# Nanobody mutations at the interface with the chaperone SpaK

The target was the type III secretion system chaperone SpaK: MQYIDIATLVKDALLSGGCAADMIGDLDSHSTIALDFNWSPTIYVGRRDDDIWLWSRLCEYHENSVDLHAASLLKEMMKKLSWVRNDHLCFNEDQGYLELRGLVALSALEDGEKFREALEGFLERADTFRALLK

The starting nanobody, numbered sequentially along its chain: QVQLVESGGGSVQPGGSLRLSCVVSGYLSRSVPMGWFRQVPGKGLEWVSGILQVFNRTYYADSVKGRFTISQDNAKNTVYLQMNSLKPEDTAMYYCAAQMGISVRISDYLYWGKGTQVTVSS

All structures and binding outcomes described here were predicted from models of the nanobody with its target, and none was measured.

## The edge of CDR2 and the CDR3 loop

The first mutant, Y59D/S103T, was a far poorer predicted binder than the starting design, which remained the baseline. The binder's Y59 had rested against target W39 and S40 and hydrogen-bonded to target D127, while S103 had only grazed target A34 and D36. The mutant could not be placed reliably on the target. Replacing an aromatic ring with a carboxylate near the acidic D127 was a plausible cause, although the two mutations were not tested separately.

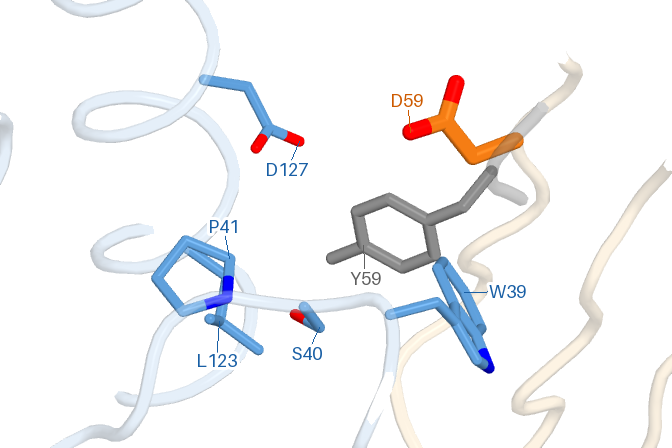
Y59D near target W39, S40 and D127, with the old side chain in gray, the new one in orange and target residues in blue. Only one of the repeated predictions is pictured each time, with dashes for its possible hydrogen bonds; the description keeps to bonds found in a majority of the models.

With I106S, predicted affinity rose, and this mutant became the baseline. The CDR3 isoleucine had lain against target D36, whereas the serine made no lasting contact, and binder V54 also lost touch with target L14. No new contact explained the gain, though removing a hydrophobic group from beside a carboxylate may have helped.

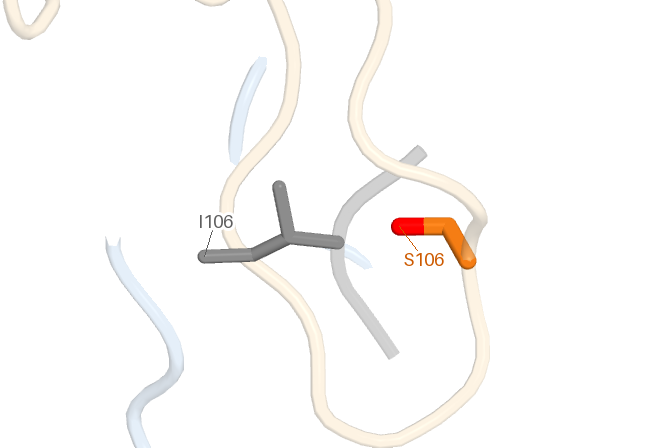
I106S, with the old binder laid onto the new pose and no target residue close enough to be drawn.

R30S/V104I ranked about level with the baseline and was not retained. Neither arginine nor serine at CDR1 position 30 engaged the target consistently. In CDR3, V104 had leaned on target I33, while the longer isoleucine only brushed L27 and A34, suggesting that the exact fit there mattered little.

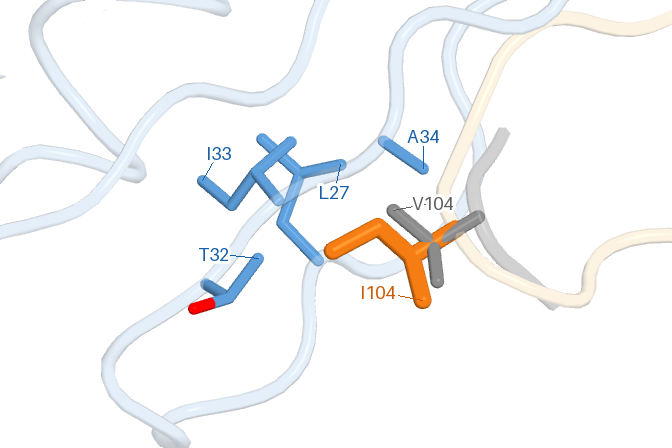
V104I beside target L27, I33 and A34.

## The target's aromatic loop and adjoining strand

Predicted affinity fell sharply with P33Y/G50M, and the baseline stood. The binder's P33 had sat against target F37 and W39, with G50 at the fringe of W39. The mutant gave no dependable complex. Both mutations added bulk where small residues faced the target's rings, so crowding by either or both was a reasonable inference.

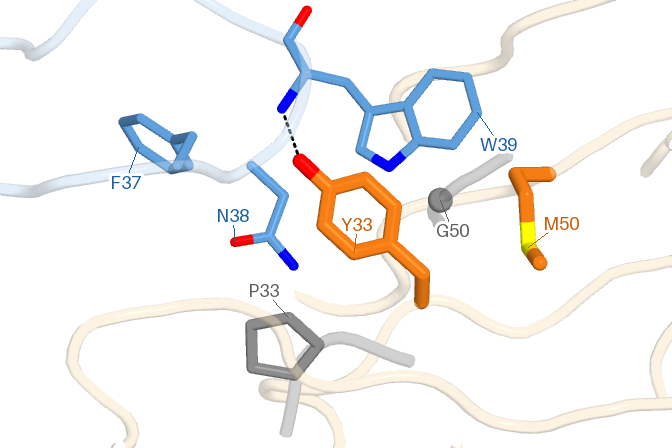
P33Y/G50M facing target F37, N38 and W39.

The CDR3 mutant G101K/S103F was a better predicted binder and was adopted as the baseline. Position 101 remained peripheral, exchanging a faint contact with target M23 for one with D22. At position 103, serine had only skimmed target G25 and A34, but phenylalanine settled against L27, A34 and L35, a nonpolar surface well suited to its ring.

Elsewhere, binder I102 formed a backbone hydrogen bond with target D36, R105 bonded to the backbone of target F37, and Y27 reached target A20. The added hydrophobic packing was the likeliest source of the gain, although this comparison alone could not apportion it.

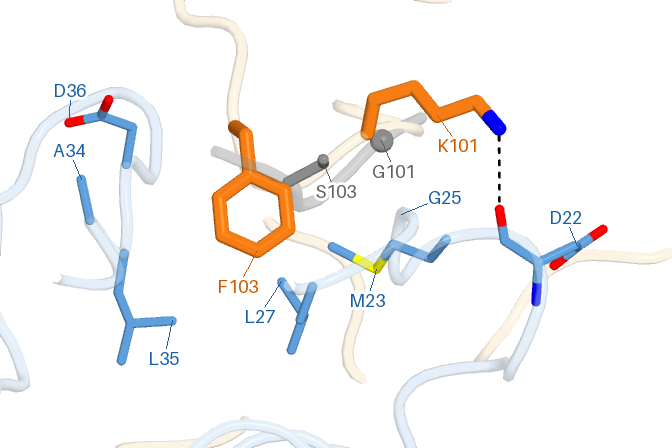
G101K/S103F among target D22, M23, L27, A34 and L35.

## CDR2 along the target helix

S31N/G35Y/R57E ranked far worse, leaving the baseline in place. Binder S31 had hydrogen-bonded to the backbone of target G17 and touched C19, and G35 had lain just within reach of target W39. Binder R57 had stretched along target L123 and E124 to form a salt bridge with D127. No reliable pose emerged for the mutant. Reversing a charge beside an acidic helix was probably unfavorable, but the larger residues at 31 and 35 could also have contributed.

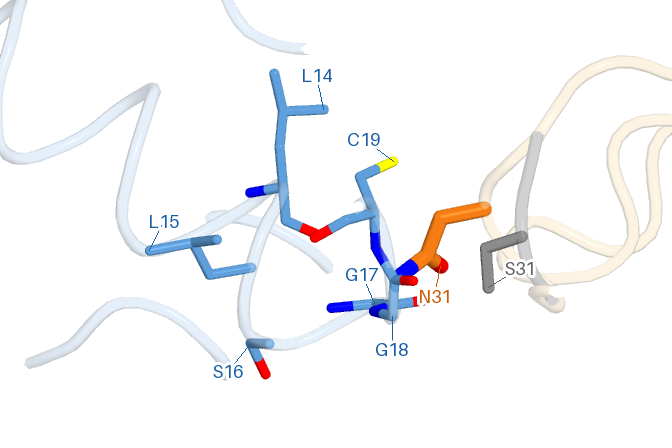
S31N near target G17, G18 and C19, with the mutant laid onto the earlier design's pose.

R57I alone lowered predicted affinity and was discarded. Isoleucine kept the contact with target L123 but lost E124 and the salt bridge to D127, and the neighboring binder N56 lost its hydrogen bond and packing with target E120. Binder Y27 also left target A20. New contacts from binder L52 to target W39 and V54 to L14, and a salt bridge from binder D62 to target K134, did not compensate. Arginine apparently suited this site because it offered both an aliphatic stem for the leucine and a positive tip for the acid.

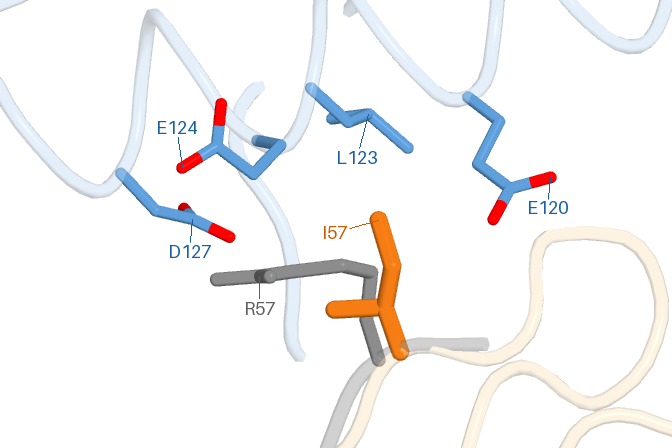
R57I against target E120, L123, E124 and D127.

Y27M/R57V/L110N was a much poorer predicted binder, so the baseline was again kept. Like isoleucine, valine at 57 held only target L123. Binder M27 lacked the tyrosine's contact with target A20, and R105 lost its hydrogen bonds to the backbone of target F37 and S40. In return, N110 hydrogen-bonded to target N38, which leucine had merely approached, and binder V54 met target L14. The result was consistent with a need for the salt bridge, though the size of the drop could not be assigned to one mutation.

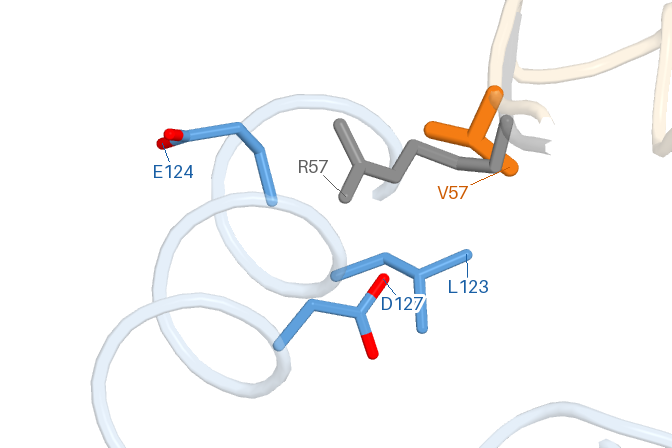
R57V beside target L123, E124 and D127.

## Around target residues 17 to 23

K101S left predicted affinity essentially unchanged, and the baseline kept its lysine. A marginal contact with target D22 gave way to an equally marginal one with D36, and binder V32 lost contact with target M23. Since the lysine was dispensable, phenylalanine at 103 probably accounted for most of the earlier gain from G101K/S103F.

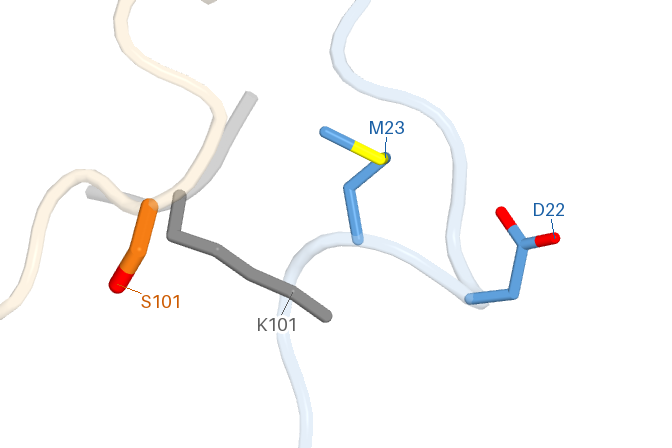
K101S near target D22 and M23.

In CDR1, S29V/R30Y/S31I ranked worse and was set aside. Binder S29 and S31 had hydrogen-bonded to the backbone of target G18 and G17, respectively, and neither replacement side chain could do so. V29 had no persistent contact, I31 retained only the packing against target C19, and binder Y27 lost target A20. Y30 gained a contact with target G18, but this glycine-rich turn seemed to reward hydrogen bonding more than added hydrophobic bulk.

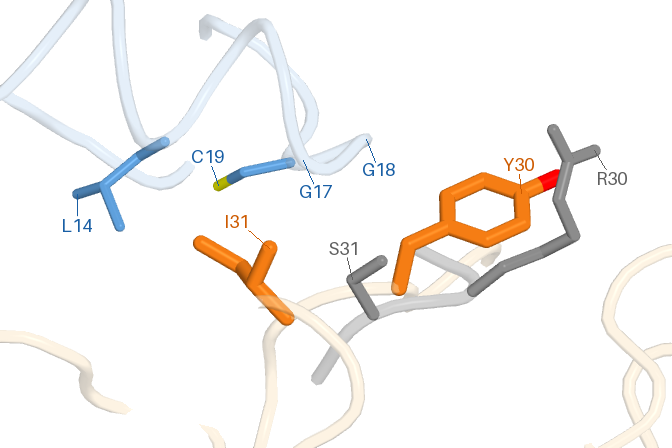
R30Y/S31I alongside target G17, G18 and C19.

## The CDR2 and CDR3 tips

Predicted affinity dropped steeply with V54Q/N56P/R57K, which did not replace the baseline. Binder V54 had touched target G17 and R116, bonding to the latter through its backbone, while N56 had hydrogen-bonded to target E120 and R57 had paired with D127. The modeled complex was too uncertain to interpret. Although lysine preserved the positive charge, glutamine changed a hydrophobic contact to a polar one, and proline removed a hydrogen-bonding side chain while constraining the loop. Any of the three could have mattered.

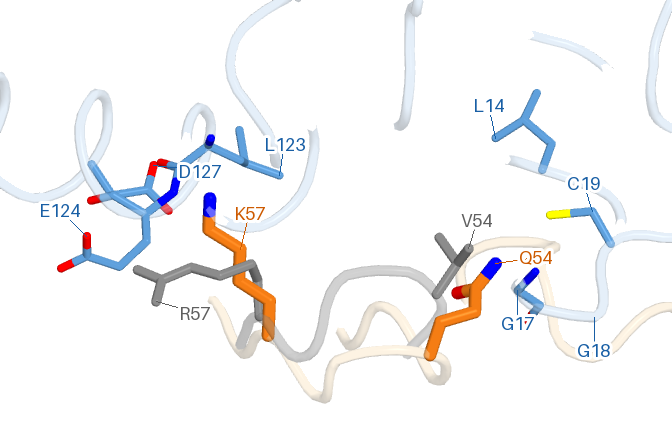
V54Q/R57K near target L14, G17, L123 and D127, with the mutant laid onto the earlier design's pose.

G35A/F55Y/I102L also ranked far below the baseline and was dropped. Binder F55 had nestled among target F37, R116, L119, E120 and L123, and I102 against target L14, M23 and F37, while G35 lay near target W39. Despite the conservative chemistry, no credible pose was obtained. These sites may have been too closely fitted for an extra hydroxyl, a shifted branch or an added methyl, but the responsible mutation was not identified.

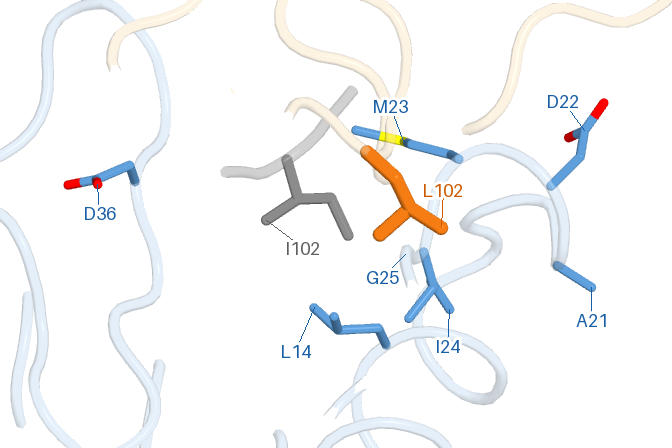
I102L near target L14, M23 and D36, with the mutant laid onto the earlier design's pose.

For S31G/V32T/V54I, predicted affinity rose, making this the new baseline. Binder G31 gave up the serine's contact with target C19 but still bonded to G17, now backbone to backbone. T32 touched target M23 more lightly than valine had. I54 preserved the contacts with target G17 and R116, including the backbone hydrogen bond, and extended to L14.

Binder I102 also gained target C19 and F103 gained L14, while Y27 lost A20. The mutations together appeared to tighten the hydrophobic packing around target L14, though none could be credited individually.

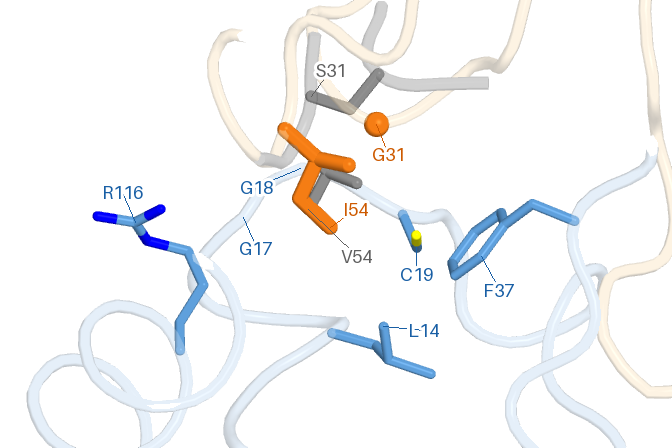
S31G/V54I among target L14, G17, C19 and R116.

S29A/F55W/I102P was a far poorer predicted binder, and the baseline was unchanged. Binder A29 touched target M23 but could not keep the serine's hydrogen bond to G18. W55 retained the phenylalanine's partners and added target L14, and I54 reached target F37. P102, however, kept only its packing with target M23, losing C19, F37 and the backbone hydrogen bond to M23, a loss consistent with proline's lack of an amide hydrogen. Binder R30 and G31 also came away from target G17. These losses seemingly outweighed both the added packing and the separation of binder R30 from the like-charged target R116.

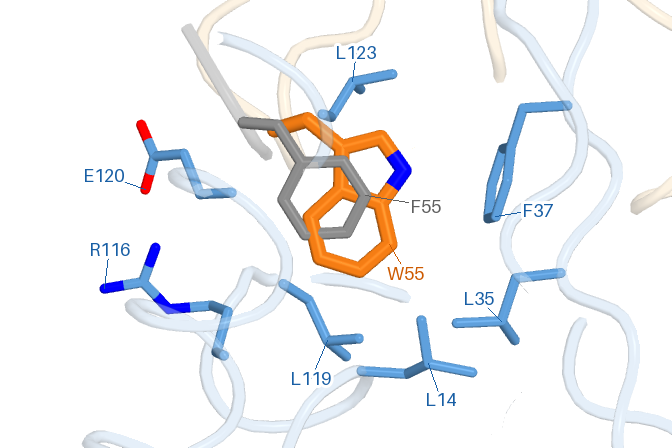
F55W among target L14, F37, R116, L119 and L123.

## CDR3 along target residues 33 to 38

The single mutation Q99N ranked worse and was not kept. Binder Q99 had hydrogen-bonded to the backbone of target D36 and N38, whereas asparagine, one methylene shorter, bonded only to N38. Binder G31 and K101 lost their hydrogen bonds to target G17 and D22, and F103 lost contact with target I33. Glutamine's reach therefore seemed to help position the binder across a wider area.

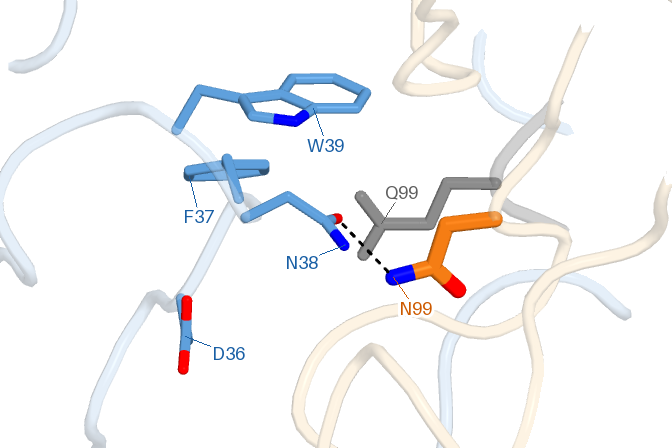
Q99N beside target D36, F37 and N38.

With Y59F/F103Y/L110S, predicted affinity fell far below that of the baseline, which was retained. Binder F59 still touched target S40 but lost W39 and, lacking a hydroxyl, the hydrogen bond to D127. Binder F103 had contacted target L14, I24, L27, I33, A34 and L35, whereas tyrosine met only I24, G25 and L27. Position 110 remained marginal, near target N38. In CDR1, R30 moved away from target G17 and R116, and the backbone bond of G31 shifted from G17 to G18. A hydroxyl thus appeared useful at 59 and unwelcome at 103, although neither effect was isolated.

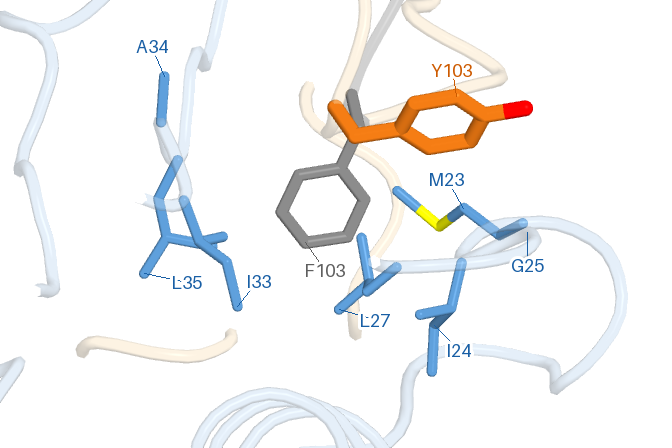
F103Y near target I24, L27, I33, A34 and L35.

## What the predictions favored against SpaK

The best design combined I106S, G101K/S103F and S31G/V32T/V54I. It was a far better predicted binder than the starting nanobody, and its interface was modeled with confidence.

Its sequence was: QVQLVESGGGSVQPGGSLRLSCVVSGYLSRGTPMGWFRQVPGKGLEWVSGILQIFNRTYYADSVKGRFTISQDNAKNTVYLQMNSLKPEDTAMYYCAAQMKIFVRSSDYLYWGKGTQVTVSS

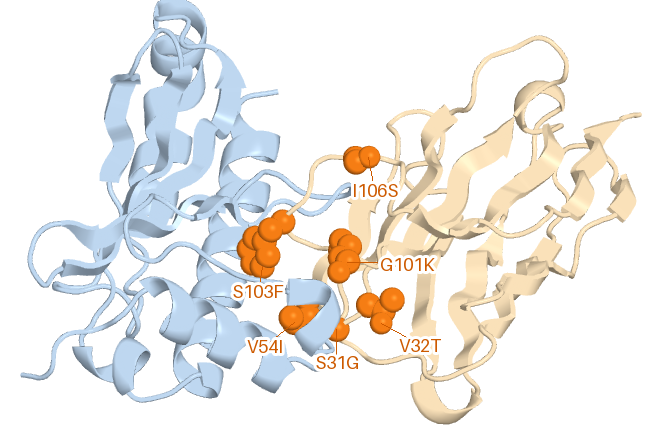
The final complex, with SpaK in pale blue, the nanobody in pale orange and side chains differing from the start as orange spheres.

The predictions favored a closely fitted hydrophobic center, with binder I54, F55, I102 and F103 covering target L14, M23, F37 and the adjoining helix and strand. Around it they favored polar groups with the appropriate reach: N56 for target E120, R57 and Y59 for D127, and Q99 for the backbone of D36 and N38. In CDR1, serine at 29 and serine or glycine at 31 suited the backbone of the target's G17–G18 turn. Serine was preferred to isoleucine at 106, while positions 101 and 104 tolerated the substitutions tried.

The clearest changes to avoid were replacing R57 with an aliphatic residue and shortening Q99. On the weaker evidence of combined mutations, the predictions also disfavored acids facing target D127, added bulk at binder 33, 35 or 50, hydrophobic replacements for the CDR1 serines, proline at 56 or 102, and even modest changes to F55, Y59, I102 or F103.